Nanobody substitutions at a nuclear transport factor 2 family protein

The target was a nuclear transport factor 2 family protein, or possibly one domain of it. The modelled site combined hydrophobic and aromatic side chains from helices and strands with loops rich in charged residues. The binder was a 121-residue nanobody.

Target sequence: MPQTITQTVTDYVHAMAYADEGLMRDVFDPRASIVGTFEGEIEWLSLEDFVDQMRKSERGLPDHDPAFEIMGIDKEGDSASVKLTTRFDGMDFYEYLSLLERDGSWSIVHKLYHIKP

Starting nanobody sequence: QVQLQESGGGLVQAGGSLRLSCAASGRTSGIAAMGWFRQAPGKEREFVAAINWSTGRTNYADSVKGRFTISRDNAKNTVYLQMNSLKPEDTAVYYCAAYALVKPYLFKYYWGQGTQVTVSS

Structure prediction before any mutation:
Amino acid sequence: MPQTITQTVTDYVHAMAYADEGLMRDVFDPRASIVGTFEGEIEWLSLEDFVDQMRKSERGLPDHDPAFEIMGIDKEGDSASVKLTTRFDGMDFYEYLSLLERDGSWSIVHKLYHIKP
Amino acid sequence: QVQLQESGGGLVQAGGSLRLSCAASGRTSGIAAMGWFRQAPGKEREFVAAINWSTGRTNYADSVKGRFTISRDNAKNTVYLQMNSLKPEDTAVYYCAAYALVKPYLFKYYWGQGTQVTVSS
């Protein structure tokens, strides 16, 4: 089971789109952090805080259409960064993922996000 | 907190028209979509129409498609519902809804108090 960087990113987007807590924990390292600015303040979340927010989020209006595009992958050995755009529930994000490879699988160890205007 | 103020409800004869308005105030920067739901006596609240705030894409329940038009004024944080060719089965309390990002990746609905629309035959 080679878990490519692209597959890990795809699984992350699916986990977020469908509120799949198990898949979210599969693609993130348990010590990961999720960081960005919301309404002028830095939000600094653990993975479990992030999963809790995902669980509490209400379903969007009937026209829900998640999407993403990988804008770049920068890989060196067992380290990588990925820049992507995502759309969740009508809001667009720039996301920067840091990943590490262990035992043939890539895991997200940090997510930095920017909410697109 | 997002506050919603509806207006425009009332009594109208079948075949007539009515225009609802809903203005959003408070923390409006996170609004992803706005729309309308309705609830007739003894029935569950049902979706009527919505407009995506960033793209302007609209969506309608099958029962109102072709008769109702949703529109927006982003500068006023206001959504409108133009209801034409009204039928007695459109009688309901109409609720404005805003779907907003309140924490990163956490979305919530906010609801107005509702406005009564009564369509007499």

All structures, and all gains, losses and neutral effects described here, were computational estimates rather than measurements. Numbering runs sequentially along each chain and follows no antibody scheme.

The starting nanobody engaged the target mainly through its third binding loop, CDR3. Binder Tyr105 sat among target Met16, Phe50, Phe88, Phe93, Lys111 and Tyr113, while binder residues 106 to 109 ran along the target segment from Gln53 to Arg59. In CDR1, Arg27 formed a salt bridge with target Glu39. Every swap was made in the nanobody, and each trial was compared with the working design, the best one up to that point.

Trial 1 changed Tyr105 to Val, and predicted affinity fell. Valine kept target Met16 and Phe50 and picked up Gln53, Met54 and Ser57, but lost the packing against Phe88, Phe93, Lys111 and Tyr113 and the hydrogen bonds to Glu95 and Lys111. A short, nonpolar side chain probably served this partly aromatic, partly charged pocket less well.

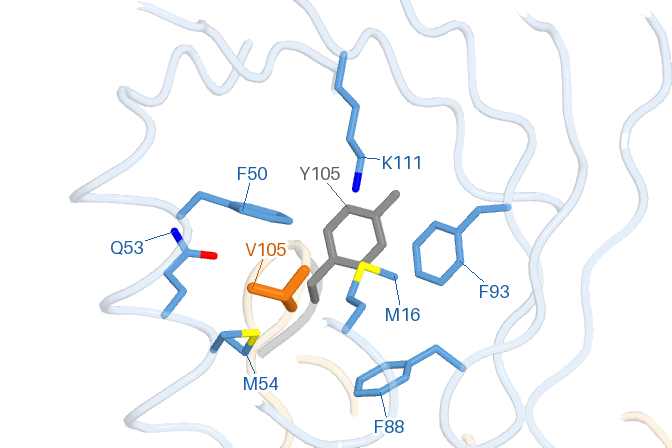
Tyr105 to Val near target Met16, Phe50, Phe93 and Lys111, with the old side chain gray, the new one orange and target residues blue. Each close-up shows one of several predicted models, with close polar atoms joined by dashes; only those that persist from model to model count as bonds in the text.

Trial 2 combined Tyr105 to Asn, Leu106 to Val and Tyr109 to Arg, and ranked far worse. The original CDR3 residues had occupied the pocket and contacted target Gln53 and Lys56 through Arg59. The variant could not be placed reliably on the target, so its contacts offered no explanation.

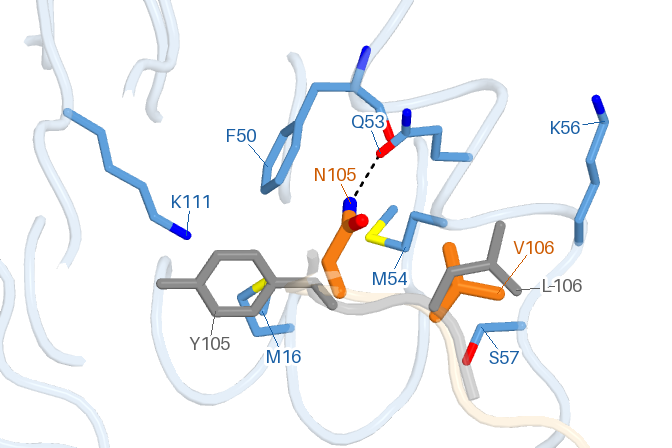
Tyr105 to Asn and Leu106 to Val, with target Met16, Phe50, Gln53, Lys56 and Ser57.

In trial 3, Tyr109 to Leu was predicted to bind more weakly. Leucine kept the main-chain hydrogen bond to target Glu58 and packed against Leu61, but gave up the hydrogen bond to the Arg59 backbone. Binder Pro104 also lost its bond to target Gln53. The added hydrophobic contact apparently did not make up for the polar ones.

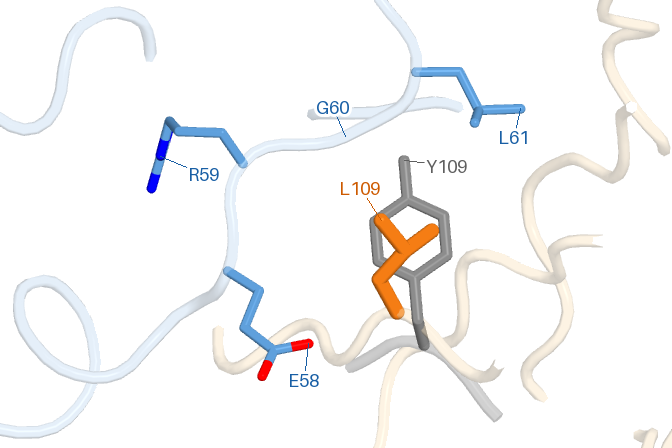
Tyr109 to Leu beside target Glu58, Arg59, Gly60 and Leu61.

Trial 4, Thr55 to Val in CDR2, left the ranking essentially unchanged and was not kept. Both similarly shaped side chains only grazed target Arg87, suggesting that the hydroxyl contributed little.

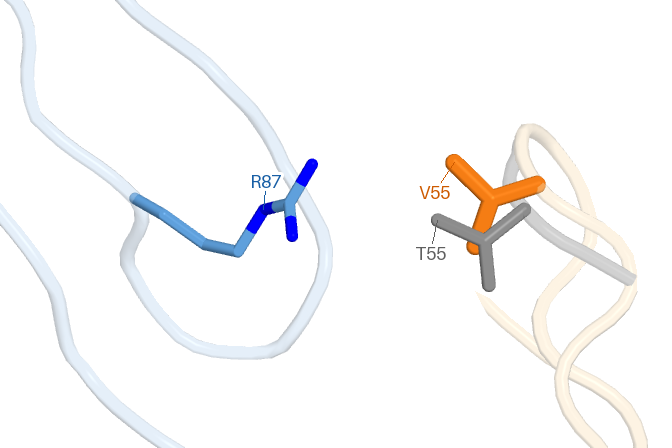
Thr55 to Val next to target Arg87.

Trial 5 introduced Ala32 to Tyr, Ala33 to Met and Lys103 to His, and predicted affinity dropped sharply. Ala32 had rested on target Met91 and Lys103 on Gln53, while Ala33 had no stable partner. Enlarging both CDR1 alanines may have crowded the interface, but no dependable model emerged to support this.

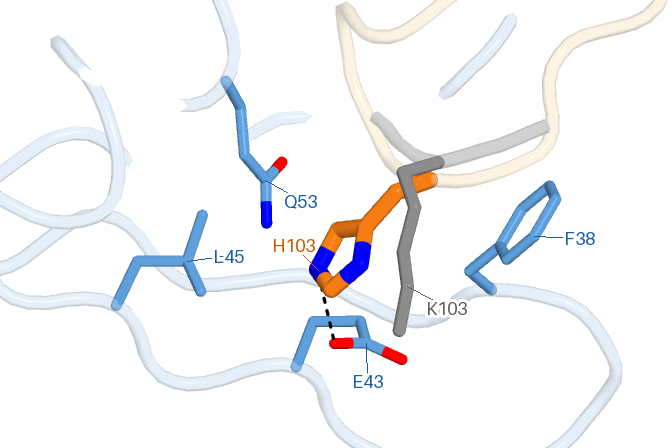
Lys103 to His, with target Phe38, Glu43, Leu45 and Gln53.

Trial 6, comprising Ala50 to Ser, Arg57 to His and Tyr99 to Thr, underperformed in silico. Tyr99 had spanned target Glu58 to Gly60 and Asp89 with packing and hydrogen bonds, whereas threonine touched only Gly60. In CDR2, Ser50 gained packing on target Leu61, and position 57 still lacked a steady contact. Position 99 changed most, but its effect was not isolated.

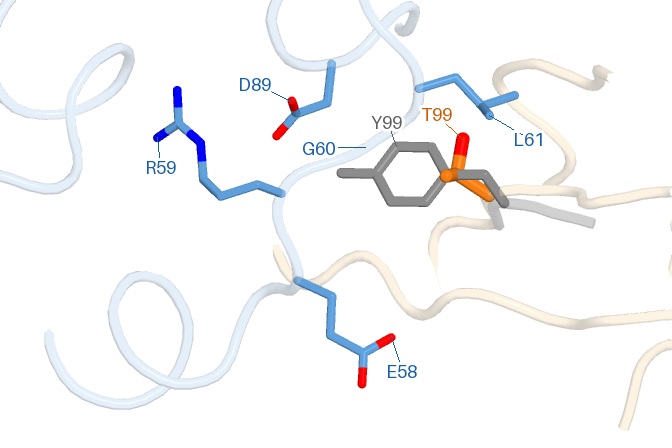
Tyr99 to Thr among target Glu58, Arg59, Gly60, Leu61 and Asp89.

Ser54 to Thr, in trial 7, ranked about level with the working design and was set aside. Either residue only brushed target Arg87 and Gly90, so the extra methyl group seemed to find no partner.

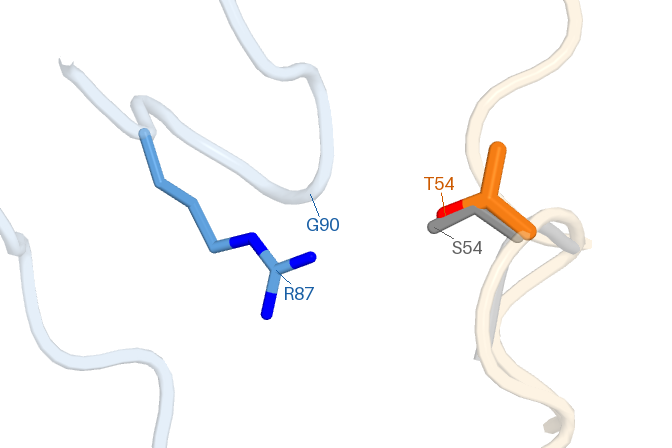
Ser54 to Thr near target Arg87 and Gly90.

Trial 8 changed Phe107 to His and was predicted to bind much more weakly. Phenylalanine had packed against target Asp89 and Met91 while its main chain hydrogen-bonded to Ser57 and Glu58. The variant's binding geometry was uncertain. Because this was a lone swap, it suggested that the larger, nonpolar ring helped hold this stretch of CDR3 in place.

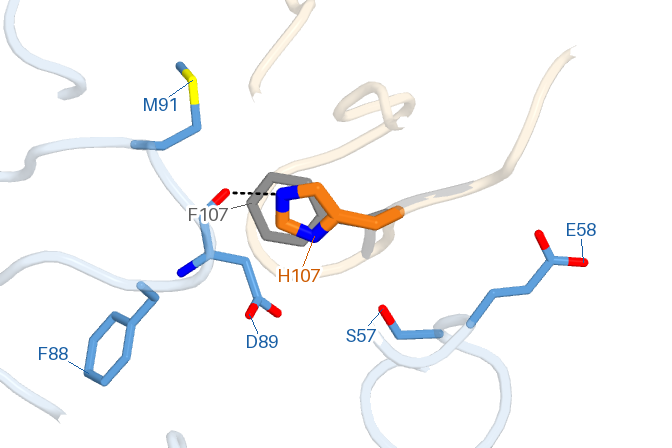
Phe107 to His, with target Ser57, Glu58, Phe88, Asp89 and Met91.

Trial 9 made Gly30 to Leu, Ala32 to Gly and Tyr105 to His, and predicted affinity rose. Gly30 had scarcely reached the target, whereas leucine packed against Phe38 and Glu39. Gly32 gave up the packing on Met91. His105 retained target Met16, Phe50 and Tyr113, added Ile34 and Gln53, and lost Phe88, Phe93, Glu95 and Lys111. Binder Ser54 also gained a hydrogen bond to target Asp92. New CDR1 packing with a ring retained in the pocket could explain the gain, although no swap could be credited alone. All three entered the working design.

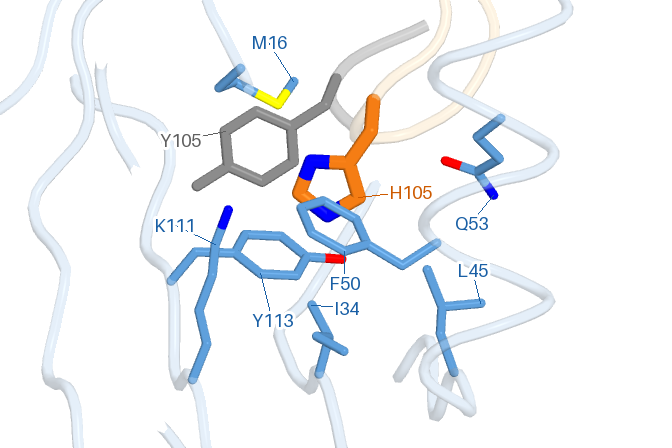
Tyr105 to His among target Met16, Ile34, Phe50, Gln53 and Tyr113.

Trial 10 combined Gly32 to Leu, Leu106 to Glu and Lys108 to Gln, and ranked worse. Leu32 packed on target Met91, Glu106 kept the partners of the leucine it replaced, and Gln108 added a hydrogen bond to the Lys56 backbone. However, binder Ser54 lost target Gly90 and Asp92, and framework Phe47 lost Pro62. Adding an acid and removing a base near target Glu58 may also have been unfavorable.

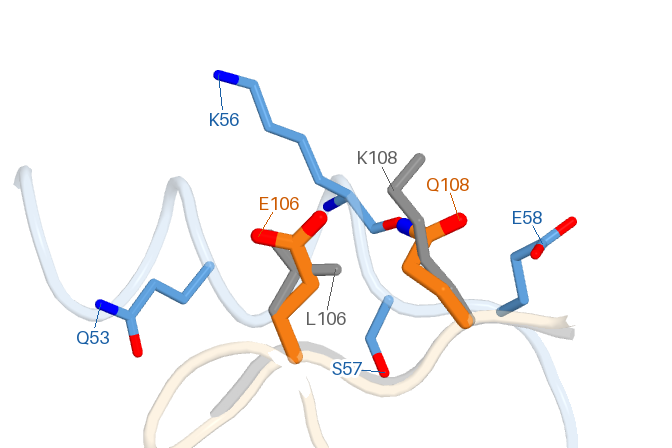
Leu106 to Glu and Lys108 to Gln along target Gln53, Lys56, Ser57 and Glu58.

With Tyr99 to Leu, trial 11 outperformed the working design in silico and replaced it. Tyrosine had packed along target Glu58 to Leu61 and Asp89 and formed hydrogen bonds to the loop backbone. Leucine kept only the packing on Asp89. These losses did not explain the improvement, though a smaller hydrophobic residue may have fitted with less strain.

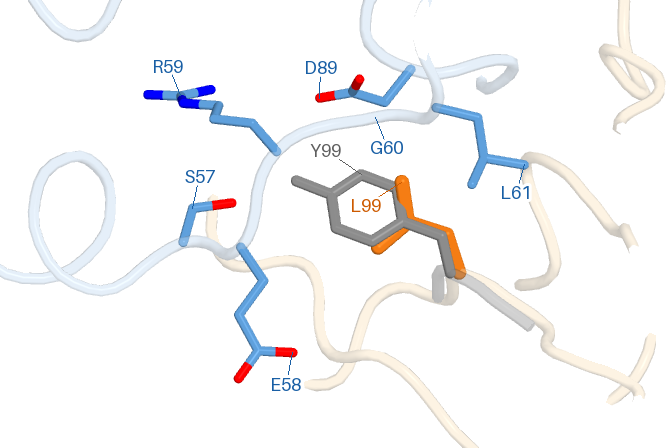
Tyr99 to Leu, with target Glu58, Arg59, Gly60, Leu61 and Asp89.

Trial 12 made Asn59 to Arg, Leu101 to Ile and Lys108 to His, and predicted affinity fell steeply. In CDR2, the new arginine reached target Leu61 and Pro62. Ile101 kept target Phe38, Met91 and Phe93, and His108 hydrogen-bonded to Glu58 where lysine had packed. Binder Leu30 lost target Glu39, and Ser54 lost Arg87 and Gly90, but these modest changes hardly accounted for so large a decline.

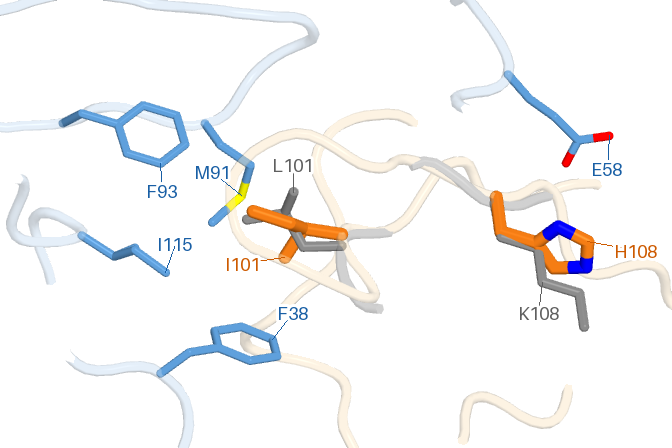
Leu101 to Ile and Lys108 to His, with target Phe38, Glu58, Met91 and Phe93.

In trial 13, Tyr109 to His was predicted to bind more tightly and was carried forward. Histidine kept the main-chain bond to target Glu58 and added hydrogen bonds to Glu58 and the Gly60 backbone. Packing on Leu61 disappeared, as did a salt bridge between binder Arg57 and target Asp63. Together with the leucine result in trial 3, this suggested that polar bonding mattered more here than hydrophobic contact.

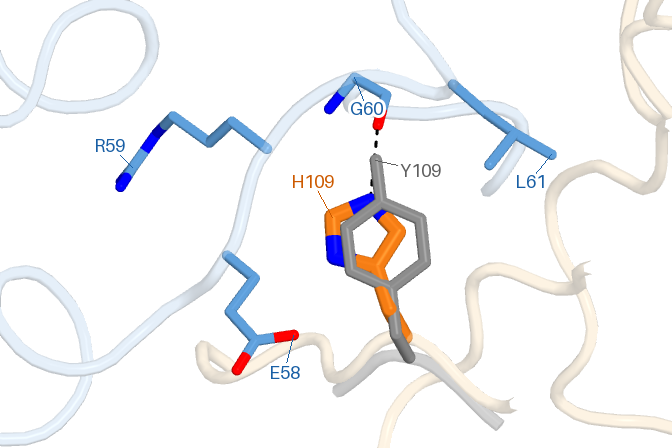
Tyr109 to His beside target Glu58, Arg59, Gly60 and Leu61.

Trial 14 combined Arg27 to Lys, Leu99 to Ile and Leu106 to Thr, ranked better and became the working design. Lys27 preserved the salt bridge to target Glu39 and also packed against it. Ile99 added Arg59 to the contacts with Gly60 and Asp89. Thr106 stayed against Lys56 and Ser57 and exchanged packing on Gln53 for a hydrogen bond to its backbone. Each change was plausibly helpful, but none was tested separately.

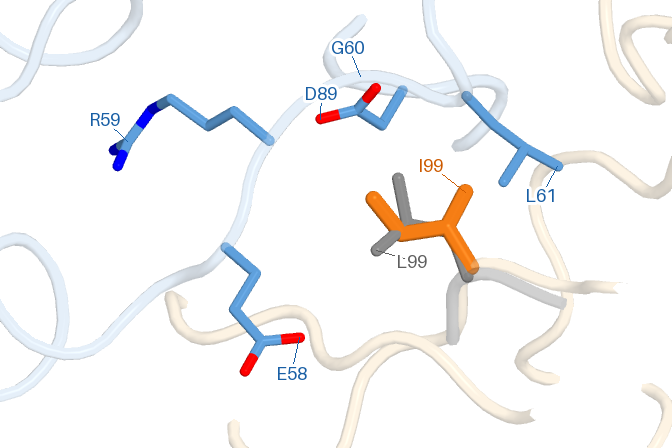
Leu99 to Ile among target Glu58, Arg59, Gly60, Leu61 and Asp89.

Predicted affinity fell in trial 15, which changed Ala50 to Phe. The ring packed against target Leu61, which alanine had hardly reached. Binder Ala33 lost that same partner, Ile99 lost target Arg59, and His109 traded a hydrogen bond to Glu58 for packing along the loop. The added bulk probably disturbed its neighbors' fit.

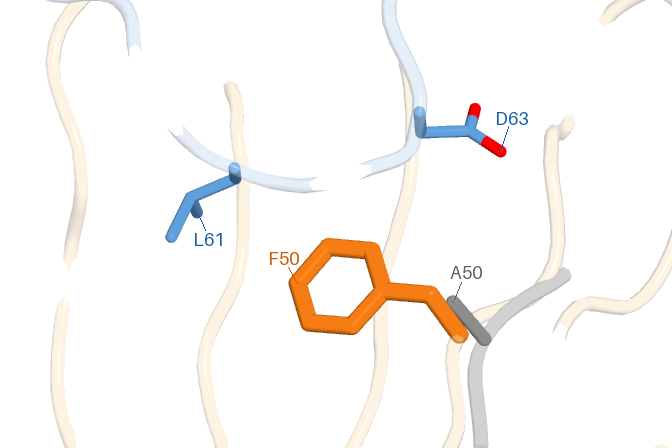
Ala50 to Phe near target Leu61 and Asp63.

Trial 16, with Ala98 to Val, Leu101 to Asn and Pro104 to Tyr, underperformed badly in silico. Ala98 had been marginal, but Leu101 had covered target Phe38, Met91 and Phe93, and Pro104 had lain against Phe38, Glu43 and Tyr113. No trustworthy arrangement was obtained. A polar amide on a hydrophobic patch and the loss of proline's rigidity were both possible causes.

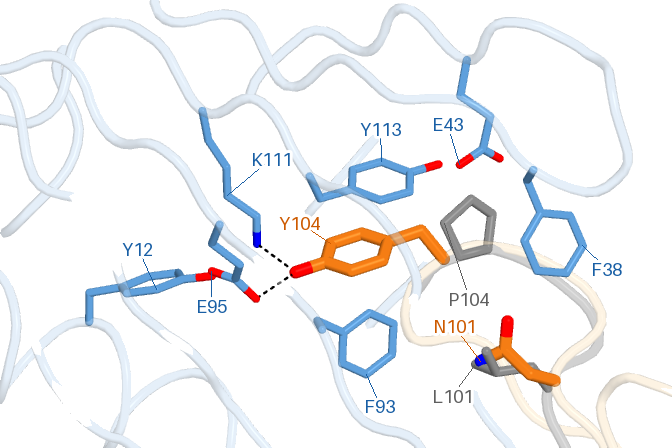
Pro104 to Tyr and Leu101 to Asn, with target Phe38, Glu43, Phe93 and Tyr113.

Trial 17 made Ser54 to Asn, Thr55 to Ser and His105 to Val, and was predicted to bind more weakly. Asn54 hydrogen-bonded to the target Gly90 backbone instead of Asp92, and both CDR2 positions loosened from Arg87. Val105 lost target Tyr113, as in trial 1, and binder Leu101 lost Met91. This again fitted a preference for a ring at 105, although the CDR2 swaps may have contributed.

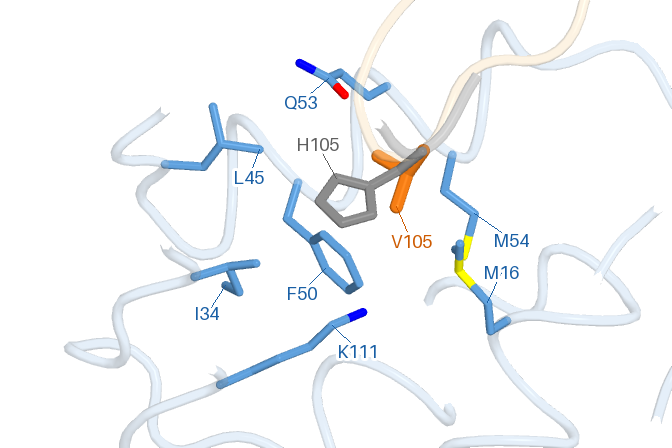
His105 to Val among target Met16, Ile34, Phe50 and Gln53.

Lys103 to Phe ranked worse in trial 18. Both side chains packed on target Gln53, and no contacts were lost, so the decline was unexplained. A positive charge may have suited the area near target Glu43 better than a nonpolar ring.

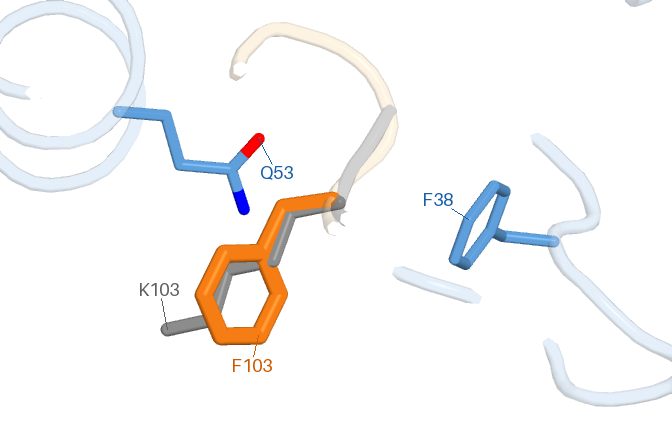
Lys103 to Phe, with target Phe38 and Gln53.

Trial 19 combined Ser29 to Val, Gly32 to Leu and Lys108 to Arg, and predicted affinity fell greatly. Ser29 and Gly32 had only skimmed target Met91, while Lys108 had packed on Glu58. The variant gave no credible placement, leaving the cause unresolved.

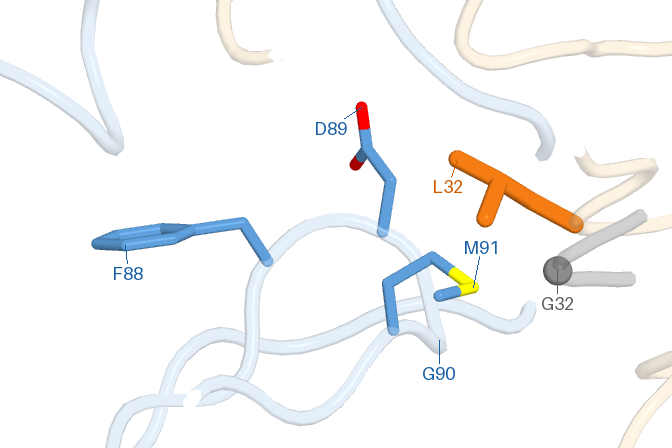
Gly32 to Leu near target Phe88, Asp89, Gly90 and Met91.

The best design overall came from trial 14. It ranked far better than the starting nanobody and had a confidently predicted interface, carrying Arg27 to Lys, Gly30 to Leu, Ala32 to Gly, Tyr99 to Ile, Tyr105 to His, Leu106 to Thr and Tyr109 to His.

Final nanobody sequence: QVQLQESGGGLVQAGGSLRLSCAASGKTSLIGAMGWFRQAPGKEREFVAAINWSTGRTNYADSVKGRFTISRDNAKNTVYLQMNSLKPEDTAVYYCAAIALVKPHTFKHYWGQGTQVTVSS

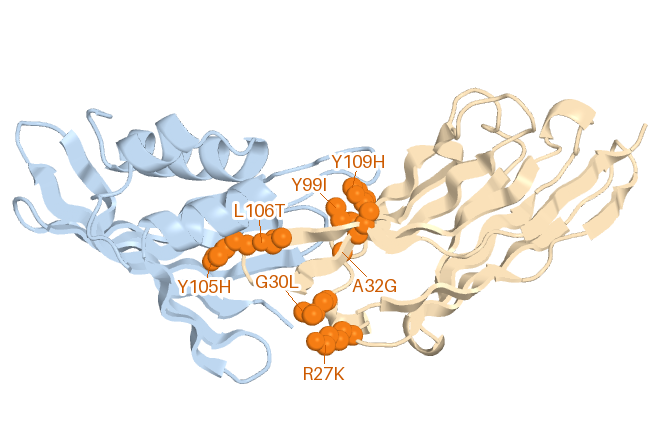
The final complex, with the target pale blue, the binder pale orange and side chains that differ from the start as orange spheres.

The predictions favored an interface carried by CDR3. This meant a ring at binder position 105 against target Met16, Phe50 and Tyr113, Phe107 against Phe88 and Met91, and Leu101 and Pro104 around Phe38. Along the target segment from Gln53 to Gly60, they favored Leu or Ile at 99 and hydrogen bonding from His109, with Thr106 supported only as part of a group. Also within groups, they favored a basic residue at 27 facing target Glu39 and Leu30 against Phe38. Conservative swaps at 54 and 55 were neutral on the starting design.

The predictions disfavored Val105, His107, Leu109, Phe50 and Phe103 in the binder. Enlarging position 32 or replacing Lys108 always accompanied a worse ranking, although only in combined swaps. Extra contacts alone did not ensure a better prediction, particularly when neighboring residues lost theirs.